The target was the putative protein adenylyltransferase MJ1217 from Methanocaldococcus jannaschii: MKTLSEIKEILRKHKKILKEKYKVKSIAIFGSYAREEQKETSDIDILIDYYEPISLLKLIELENYLSDLLGIKVDLITKNSIHNPYVKKSIEEDLIYI

The starting binder was an antibody Fv: VH: QVQLVQSGAEVKKPGSSVKVSCKASGYTFTDADISWVRQAPGQGLEYLGIIDPKDGGTNYNEKFKGRVTITADKSTSTAYMELSSLRSEDTAVYYCARQPHYGSPDYYGENVWGQGTMVTVSS VL: DVVMTQSPLSLPVTLGQPASISCRSSQSRVSPKNYLNLYWFQQRPGQSPRRLIYEASIRDSGVPDRFSGSGSGTDFTLKISRVEAEDVGVYYCMQRVQAPLTFGQGTKLEIK

In silico complex, binder last:
């Protein structure tokens, strides 16, 4: 199981591809991995922001790319799609930006 | 408003094809996906596929086994759904629906549907 | 494919009484993504579907406050606090966590 530090390093190394191919502006880890409470079966929760709006198809493609890169199932959430205040507060408590 | 206006009703014979148009207005066509959904009489909603008009990327429901083709014409702000090898069970109302891109200004307000196109397949 | 299972499929309700519709996702994992990508639609007789609720609990513009959505994990609920005659129709949950987009079977709400 990868540590938080290992995951951060992998993402940092690929930041250029994420920006150029997927138009990712910023990327953060939240949830159990950010709290270091993850189990071997845990998905990793990732929050992204974009330089431009992203289609559902592109988001799925990016999620698969990140899952393959990390070897962990990624649950990808977009910053601008969080309108539910209960969910927004929960996510914001744990953010670790790369 | 945002509007999706579909082509008119069609009566088709088994084995033929139908192509339904969906003209978008009131927003930038490449800022939202267009999904296609059908509803057989008295039945629920069934997803056919989706297109990102920006680059033409598509995803299809495998149940149609390559019978469905979805395209988009950016110059006319129009999406198309073509269903081939028609069967009587393809009789349905066909809807296009706008799926706003994540992070677009439209995401907060509207998941707009076209008025529907009745396609009747009969011998 | 993600299967969305609604219950009940038929819902006769007395005017002015509450109604509740459940929707369960076949996904095995709990994630904020499930909640954020769960929509409820209303289809009145003879009309196109209309989105009522997005992000599981947020009402669309113009939707009366008698409609509310809730849920956690893979289980979601649409509630109508006091059913009115205009609420007759079929209600669908939908997931957009992954393609293909999938709908529940629909719940037909009727005034008894």
């Amino acid at each position: 199981m990868k540590t938080l530090s290992e995951i951060k390093e992998i993402l940092r190394k690929h930041k250029k591809i994420l920006k150029e191919k997927y138009k990712v502006k910023s990327i953060a880890i939240f949830g159990s991995y950010a709290r270091e409470e993850q189990k071997e079966t845990s998905d990793i929760d990732i929050l992204i922001d974009y330089y431009e709006p992203i289609s559902l198809l592109k988001l799925i493609e990016l999620e698969n790319y990140l899952s393959d890169l990390l070897g962990i199932k990624v649950d990808l959430i977009t910053k601008n799609s969080i309108h539910n205040p209960y969910v927004k507060k929960s996510i914001e408590e744990d953010l670790i930006y790369i | 408003q945002v509007q999706l206006v579909q082509s008119g009703a069609e009566v088709k014979k088994p084995g033929s094809s139908v192509k339904v148009s969906c003209k978008a207005s009131g927003y930038t066509f490449t800022d939202a996906d267009i999904s296609w959904v059908r509803q057989a009489p008295g039945q629920g909603l069934e997803y056919l596929g989706i297109i990102d008009p920006k680059d033409g990327g598509t995803n299809y429901n495998e149940k149609f086994k390559g019978r469905v083709t979805i395209t988009a014409d950016k110059s006319t702000s129009t999406a198309y759904m073509e269903l081939s090898s028609l069967r009587s069970e393809d009789t349905a109302v066909y809807y296009c629906a706008r799926q706003p891109h994540y992070g677009s200004p439209d995401y907060y307000g509207e998941n707009v549907w076209g008025q529907g196109t009745m396609v009747t397949v009969s011998s | 494919d993600v299967v969305m299972t609604q219950s009940p499929l038929s819902l006769p309700v007395t005017l002015g009484q509450p109604a509740s519709i459940s929707c369960r996702s076949s996904q095995s994992r709990v994630s904020p993504k499930n909640y954020l990508n769960l929509y409820w639609f209303q289809q009145r007789p003879g009309q196109s579907p209309r989105r009522l609720i997005y992000e599981a609990s947020i009402r669309d513009s113009g939707v009366p406050d008698r409609f509310s959505g809730s849920g956690s994990g893979t289980d979601f609920t649409l509630k109508i606090s006091r059913v009115e005659a205009e609420d007759v129709g079929v209600y669908y949950c939908m997931q957009r966590v992954q393609a293909p987009l999938t709908f529940g079977q629909g719940t037909k709400l009727e005034i008894k």

The site included a largely hydrophobic target stretch from P53 to E63, a strand from D75 to T78, and the following loop and helix through I91, with F30 and D43 alongside. Numbering is sequential along each chain, not by an antibody scheme. Binder residues are marked heavy or light, and unmarked residues belong to the target.

Nothing was measured: every structure and every effect on binding was a model's prediction. Each mutant was made from the best design so far, called the parent, and its substitutions were carried forward only if it did better.

The first mutant was heavy G57E + light P32L. The glycine had only grazed L57, while the proline had rested on F30 and I77. For this pair, the predicted binding verdict was favorable, and it became the parent. Heavy E57 lay against L57 and formed a salt bridge with K58, though near the like-charged E61. Light L32 reached the hydrophobic group of F30, V87 and I91. The added contacts may have helped together, but neither substitution could be credited alone.

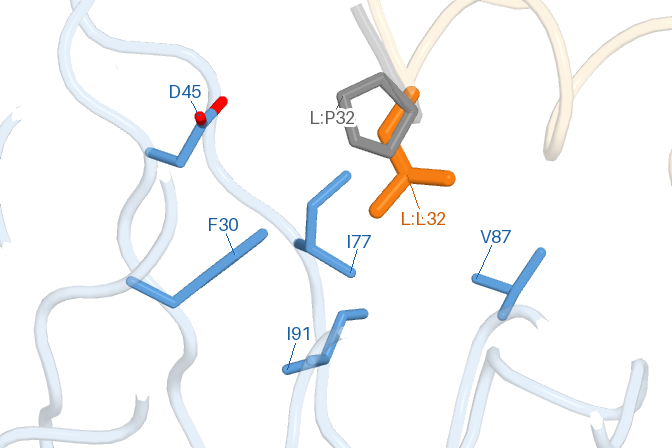
Light P32L near F30, I77, V87 and I91, with the old side chain gray, the new one orange and target residues blue. These views use one predicted model apiece and draw its polar contacts as dashes; the text goes by what most predictions agree on, which may be fewer bonds.

Heavy Y107Q + light R29Y replaced a tyrosine touching S81 and an arginine that paired with D43 and hydrogen-bonded to the T41 backbone. Judged against the parent, the pair conferred diminished predicted binding. The glutamine bonded to the N80 backbone, and the new tyrosine lay against D43 and K73. A neutral ring cannot form a salt bridge, so losing the charge pair with D43 was a plausible cause.

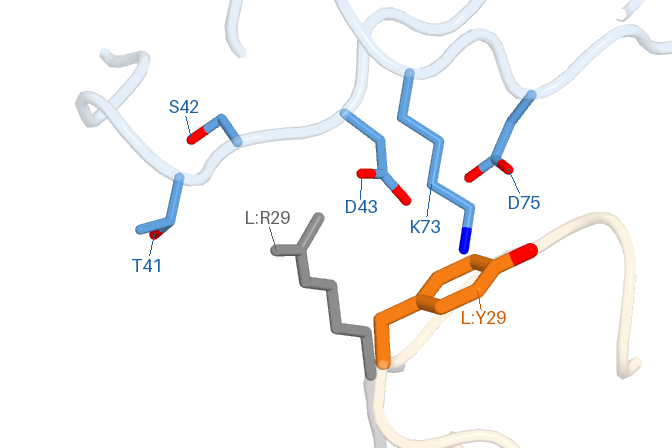
Light R29Y with target T41, D43 and K73.

Next came heavy Y102A + light Y35L. Heavy Y102 had touched I54, S55, L56 and L59, whereas light Y35 had only brushed N84 and V87. Per the model, these substitutions probably left recognition of the target intact. The alanine touched T78 and kept a backbone-to-backbone hydrogen bond with I54, while the leucine remained peripheral. That backbone bond needs no particular side chain, which may explain why the ring was dispensable.

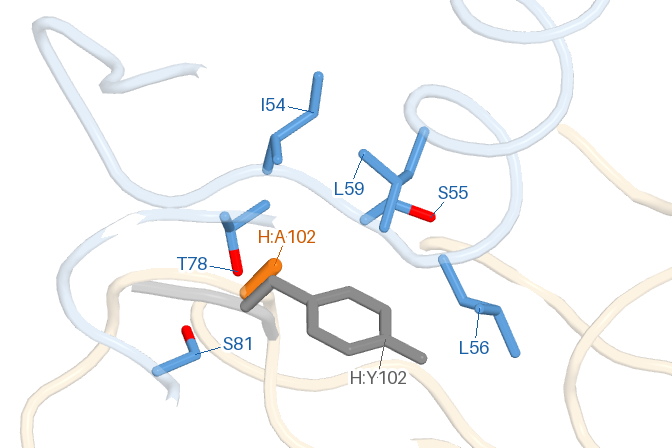
Heavy Y102A with target I54, L56, L59 and T78.

Heavy D33T + light S57Y changed two hydrogen-bonding residues, the aspartate bonded to the L56 backbone and the serine to N84. Swapping them in was predicted to leave a weaker binder. The threonine hardly reached S55, and the tyrosine leaned on N84 without bonding to it. Light E55 also lost its bond to the H83 backbone. The missing hydrogen bonds probably outweighed new contacts elsewhere, though either substitution could have been responsible.

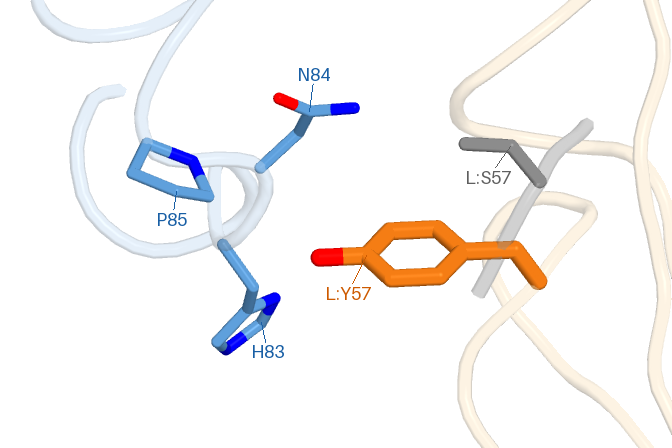
Light S57Y with target H83, N84 and P85.

Heavy E57K + light L32P reversed the charge facing K58 and restored proline where leucine had met F30, V87 and I91. Here the computed binding verdict was neutral. Both new residues made only faint contacts, while heavy Y102 gained a backbone hydrogen bond to Y50. Such adjustments may have compensated, but the result cautioned against treating either the glutamate's salt bridge or the leucine's packing as essential.

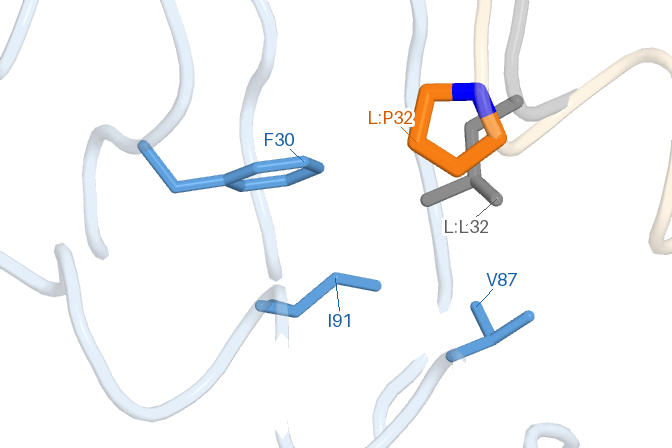
Light L32P with target F30, V87 and I91.

In heavy Y102I + heavy S104W, the tyrosine lying along I54 to L56 and L59 was replaced together with a serine touching P53. Relative to the parent, the pair conferred no clear change in modelled binding. The isoleucine kept the backbone bond to I54 and met Y50 and T78, but the tryptophan merely skimmed P53 and N80. Its extra bulk apparently found little surface to bury.

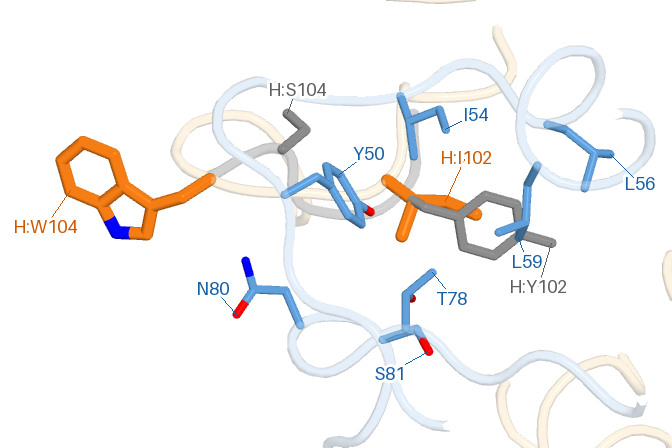
Heavy Y102I + heavy S104W with target Y50, I54, T78 and N80.

Heavy H101W + light Y54T altered a histidine resting on P53, I54 and S55 and a framework tyrosine resting on H83. According to the model, recognition was probably unchanged. The tryptophan covered the same residues as the histidine, and the threonine made no lasting contact. One ring seemed able to stand in for another, and the framework contact looked expendable.

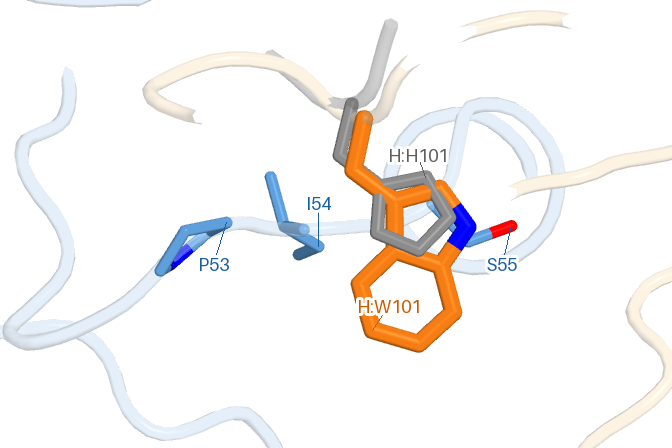
Heavy H101W with target P53, I54 and S55.

Heavy G103S + light R29S replaced a glycine loosely adjoining P53 and N80, along with the arginine that held T41 and D43. The exchange left a weaker binder in the prediction. Heavy S103 gained contact with Y50 and backbone hydrogen bonds to T78 and N80, but light S29 scarcely reached D43. Two different replacements of light R29 had now accompanied a decline, pointing to its salt bridge, although neither was tested alone.

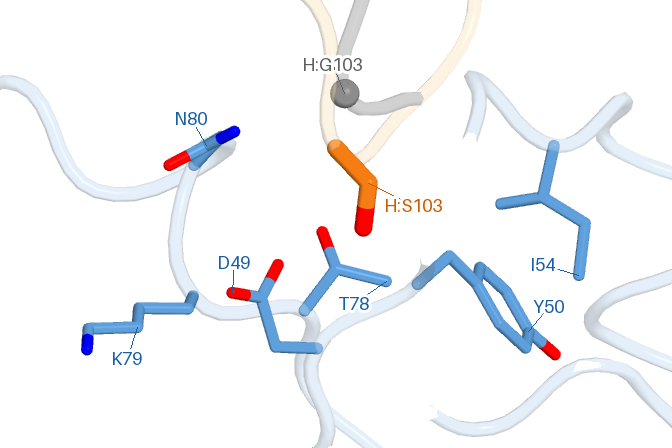
Heavy G103S with target Y50, T78 and N80.

Heavy K54E + heavy G109A involved two residues with no persistent contact with the target. The predicted verdict on binding was neutral. Neither new residue engaged the target, and heavy Y107 shifted from S81 to H83. Even a charge reversal was tolerated, presumably because it lay outside the contact surface.

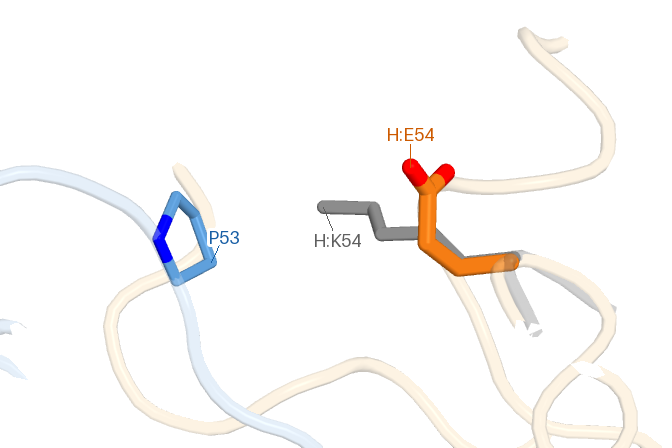
Heavy K54E with target P53.

In heavy Y108N + light P100N, the tyrosine had touched S81 and H83 and bonded to the S81 backbone, while the proline had stood clear of the target. Judged against the parent, this mutant showed improved predicted binding, and it became the new parent. Neither asparagine held a steady contact, so direct interactions did not explain the gain. Elsewhere, light R96 met L56, light Q98 met I60, and light E55 regained a hydrogen bond to H83. The loops may have settled differently against the site.

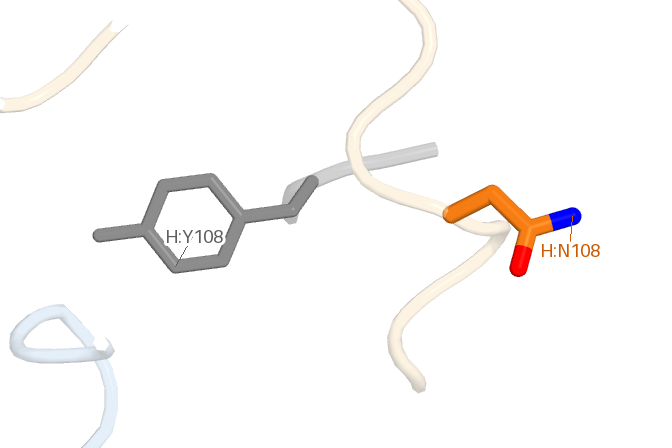
Heavy Y108N, with the old binder laid onto the new pose and no target residue near enough to draw.

Heavy D52T + light I58A changed an aspartate hydrogen-bonded to S55 and an isoleucine lying against H83 and N84. Per the model, recognition probably remained intact. The threonine touched S55 without the bond, and the alanine fell out of reach. These contacts seemed to be secondary, or were offset by new ones such as light L36 against I82.

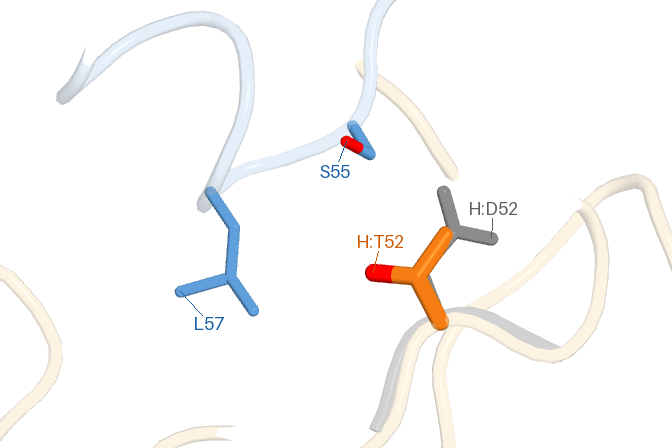
Heavy D52T with target S55 and L57.

Light E55H + light Q98W followed. The glutamate had touched I82 and hydrogen-bonded to H83 and to the backbones of H83 and N84, and the glutamine had touched I60. Swapping in this pair was predicted to leave a much weaker binder. The tryptophan spread across L59, I60, L76 and T78, but the histidine, while still bonded to H83, lost both backbone bonds. A carboxylate is well suited to accepting bonds from neighboring backbone amides, and added hydrophobic contact probably could not replace them. The bulky tryptophan may also have done harm.

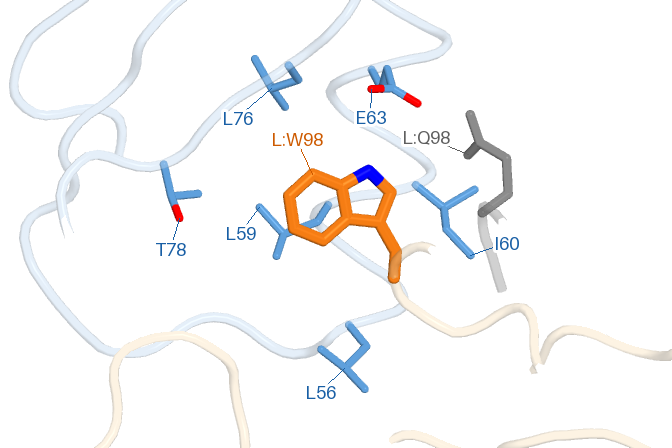
Light Q98W with target L59, I60, L76 and T78, the old binder laid onto the new pose.

Heavy Y102M + light L32R replaced the tyrosine contacting I54, L56, L59 and S81 and the leucine contacting F30, I77, V87 and I91. For these two, the modelled verdict was neutral. The methionine preserved the I54 backbone bond, as alanine and isoleucine had. The arginine kept contact with I77 and formed a salt bridge with D45, perhaps repaying the hydrophobic contact it gave up.

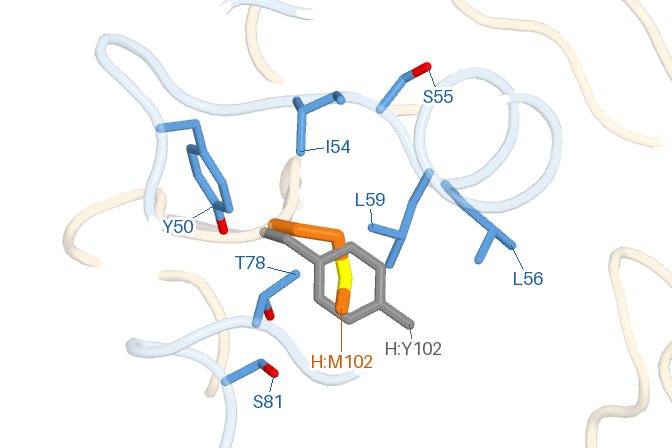
Heavy Y102M with target Y50, I54, L56 and L59.

Heavy E57N + light S31N removed the glutamate that touched L57 and paired with K58, plus a serine at the fringe of D75. Compared with the parent, the mutant showed no real change in predicted binding. Heavy N57 largely let go of the target, while light N31 hydrogen-bonded to D75. The glutamate's salt bridge may have been worth little because nearby E61 repelled it.

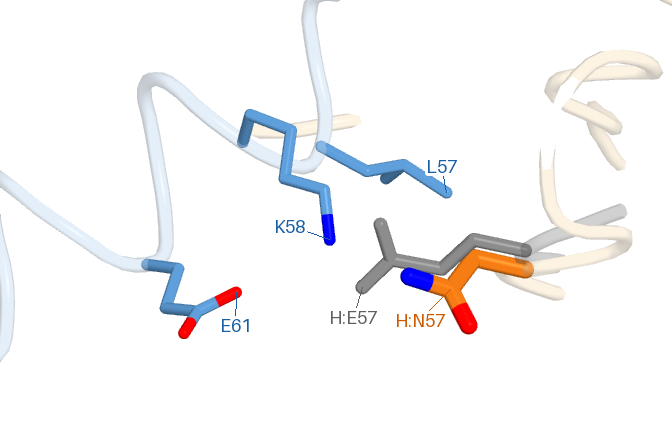
Heavy E57N with target L57, K58 and E61.

In heavy E110R + light L32I, the glutamate had lacked a stable target partner, and the leucine had sat among F30, I77, V87 and I91. The model suggested that recognition was probably preserved. The arginine found no partner either, and the isoleucine retained all those neighbors but F30. This fitted the broad tolerance already seen at light position 32.

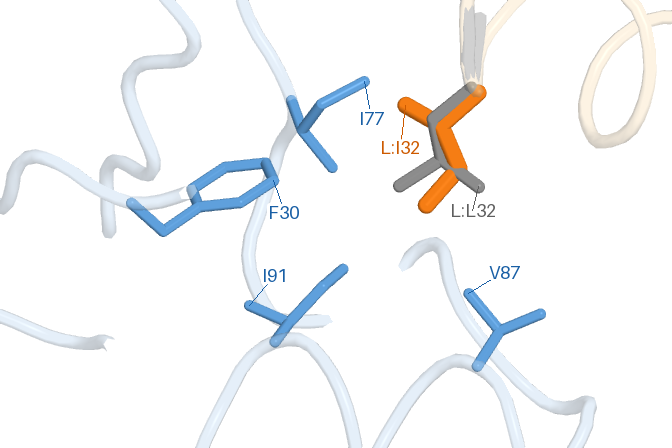
Light L32I with target F30, I77, V87 and I91.

Light K33Y + light E55Y replaced a lysine that paired with E63 and touched D75, and the glutamate bonded to H83 and N84. Introducing the two tyrosines left a far weaker predicted binder. Light Y33 still touched D75, and light Y55 lay on S81 and H83, but the salt bridge and hydrogen bonds were gone, as were the heavy chain's bridges to K58. Both large declines had involved light E55, suggesting that it was an anchor, though each came with a second substitution.

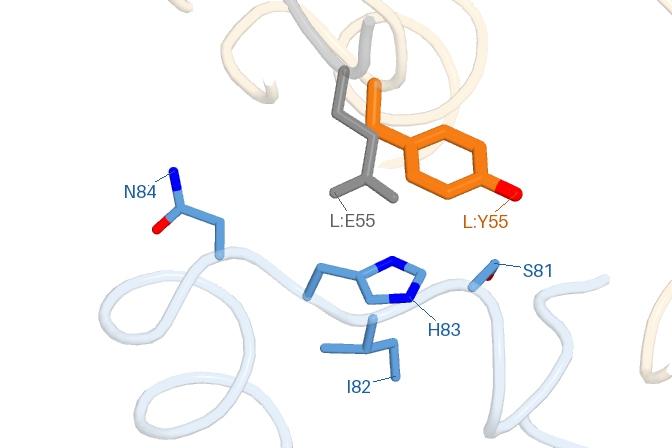
Light E55Y with target S81, I82, H83 and N84.

Heavy K54E + light Y35I changed a lysine that stayed off the target and a tyrosine that only brushed N84 and V87. The predicted verdict was slightly favorable, and this mutant became the parent. The glutamate remained unengaged, whereas the isoleucine settled against Y86 and V87, and nearby light K33 gained a bond to the L76 backbone. Heavy K54E had earlier been part of a neutral mutant, making the isoleucine the likelier contributor. Shape may have mattered, since leucine there had not made close contact.

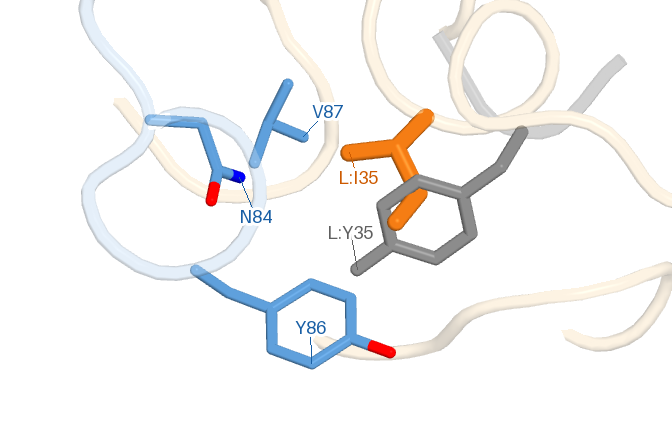
Light Y35I with target N84, Y86 and V87.

Heavy H101L + light I35S replaced the histidine on P53, I54 and S55 and the isoleucine on Y86 and V87. Set against the parent, the pair diminished computed binding. The leucine kept the histidine's contacts, but the serine lost touch with the target, and light E55 lost part of its hold on N84. A small polar side chain cannot cover a hydrophobic patch, so light I35S was the more probable cause.

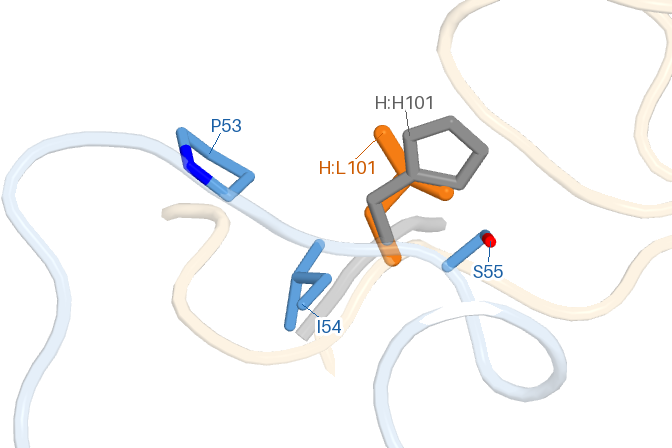
Heavy H101L with target P53, I54 and S55.

The best design overall therefore carried heavy K54E + G57E + Y108N and light P32L + Y35I + P100N. It was predicted to bind far better than the start, and its interface was modelled with confidence.

Its sequence was: VH: QVQLVQSGAEVKKPGSSVKVSCKASGYTFTDADISWVRQAPGQGLEYLGIIDPEDGETNYNEKFKGRVTITADKSTSTAYMELSSLRSEDTAVYYCARQPHYGSPDYNGENVWGQGTMVTVSS VL: DVVMTQSPLSLPVTLGQPASISCRSSQSRVSLKNILNLYWFQQRPGQSPRRLIYEASIRDSGVPDRFSGSGSGTDFTLKISRVEAEDVGVYYCMQRVQANLTFGQGTKLEIK

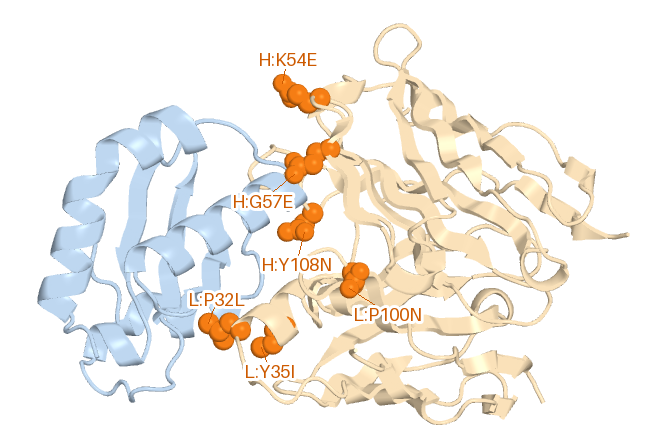
The whole final complex, with the target pale blue, the binder pale orange and side chains that differ from the start as orange spheres.

For this target, the predictions favored specific polar anchors, although paired substitutions left each assignment an inference. The strongest case was for glutamate at light 55, bonded to the H83 and N84 loop, followed by arginine at light 29 opposite D43. With less certainty, they favored keeping lysine at light 33 near E63 and D75, serine at light 57 beside N84, and aspartate at heavy 33 against the L56 backbone. Among hydrophobic contacts, they leaned toward isoleucine at light 35 on Y86 and V87.

Other positions allowed more freedom. Heavy 102 accepted small or large nonpolar side chains while its backbone stayed paired with I54, heavy 101 accepted histidine or tryptophan, and heavy 57 and light 32 tolerated varied chemistry. Asparagines at heavy 108 and light 100 were favored together, possibly through loop shape. What the predictions argued against was putting a small polar residue at light 35, or trading the light chain's charged and hydrogen-bonding anchors for aromatic rings, even when those rings still touched the target.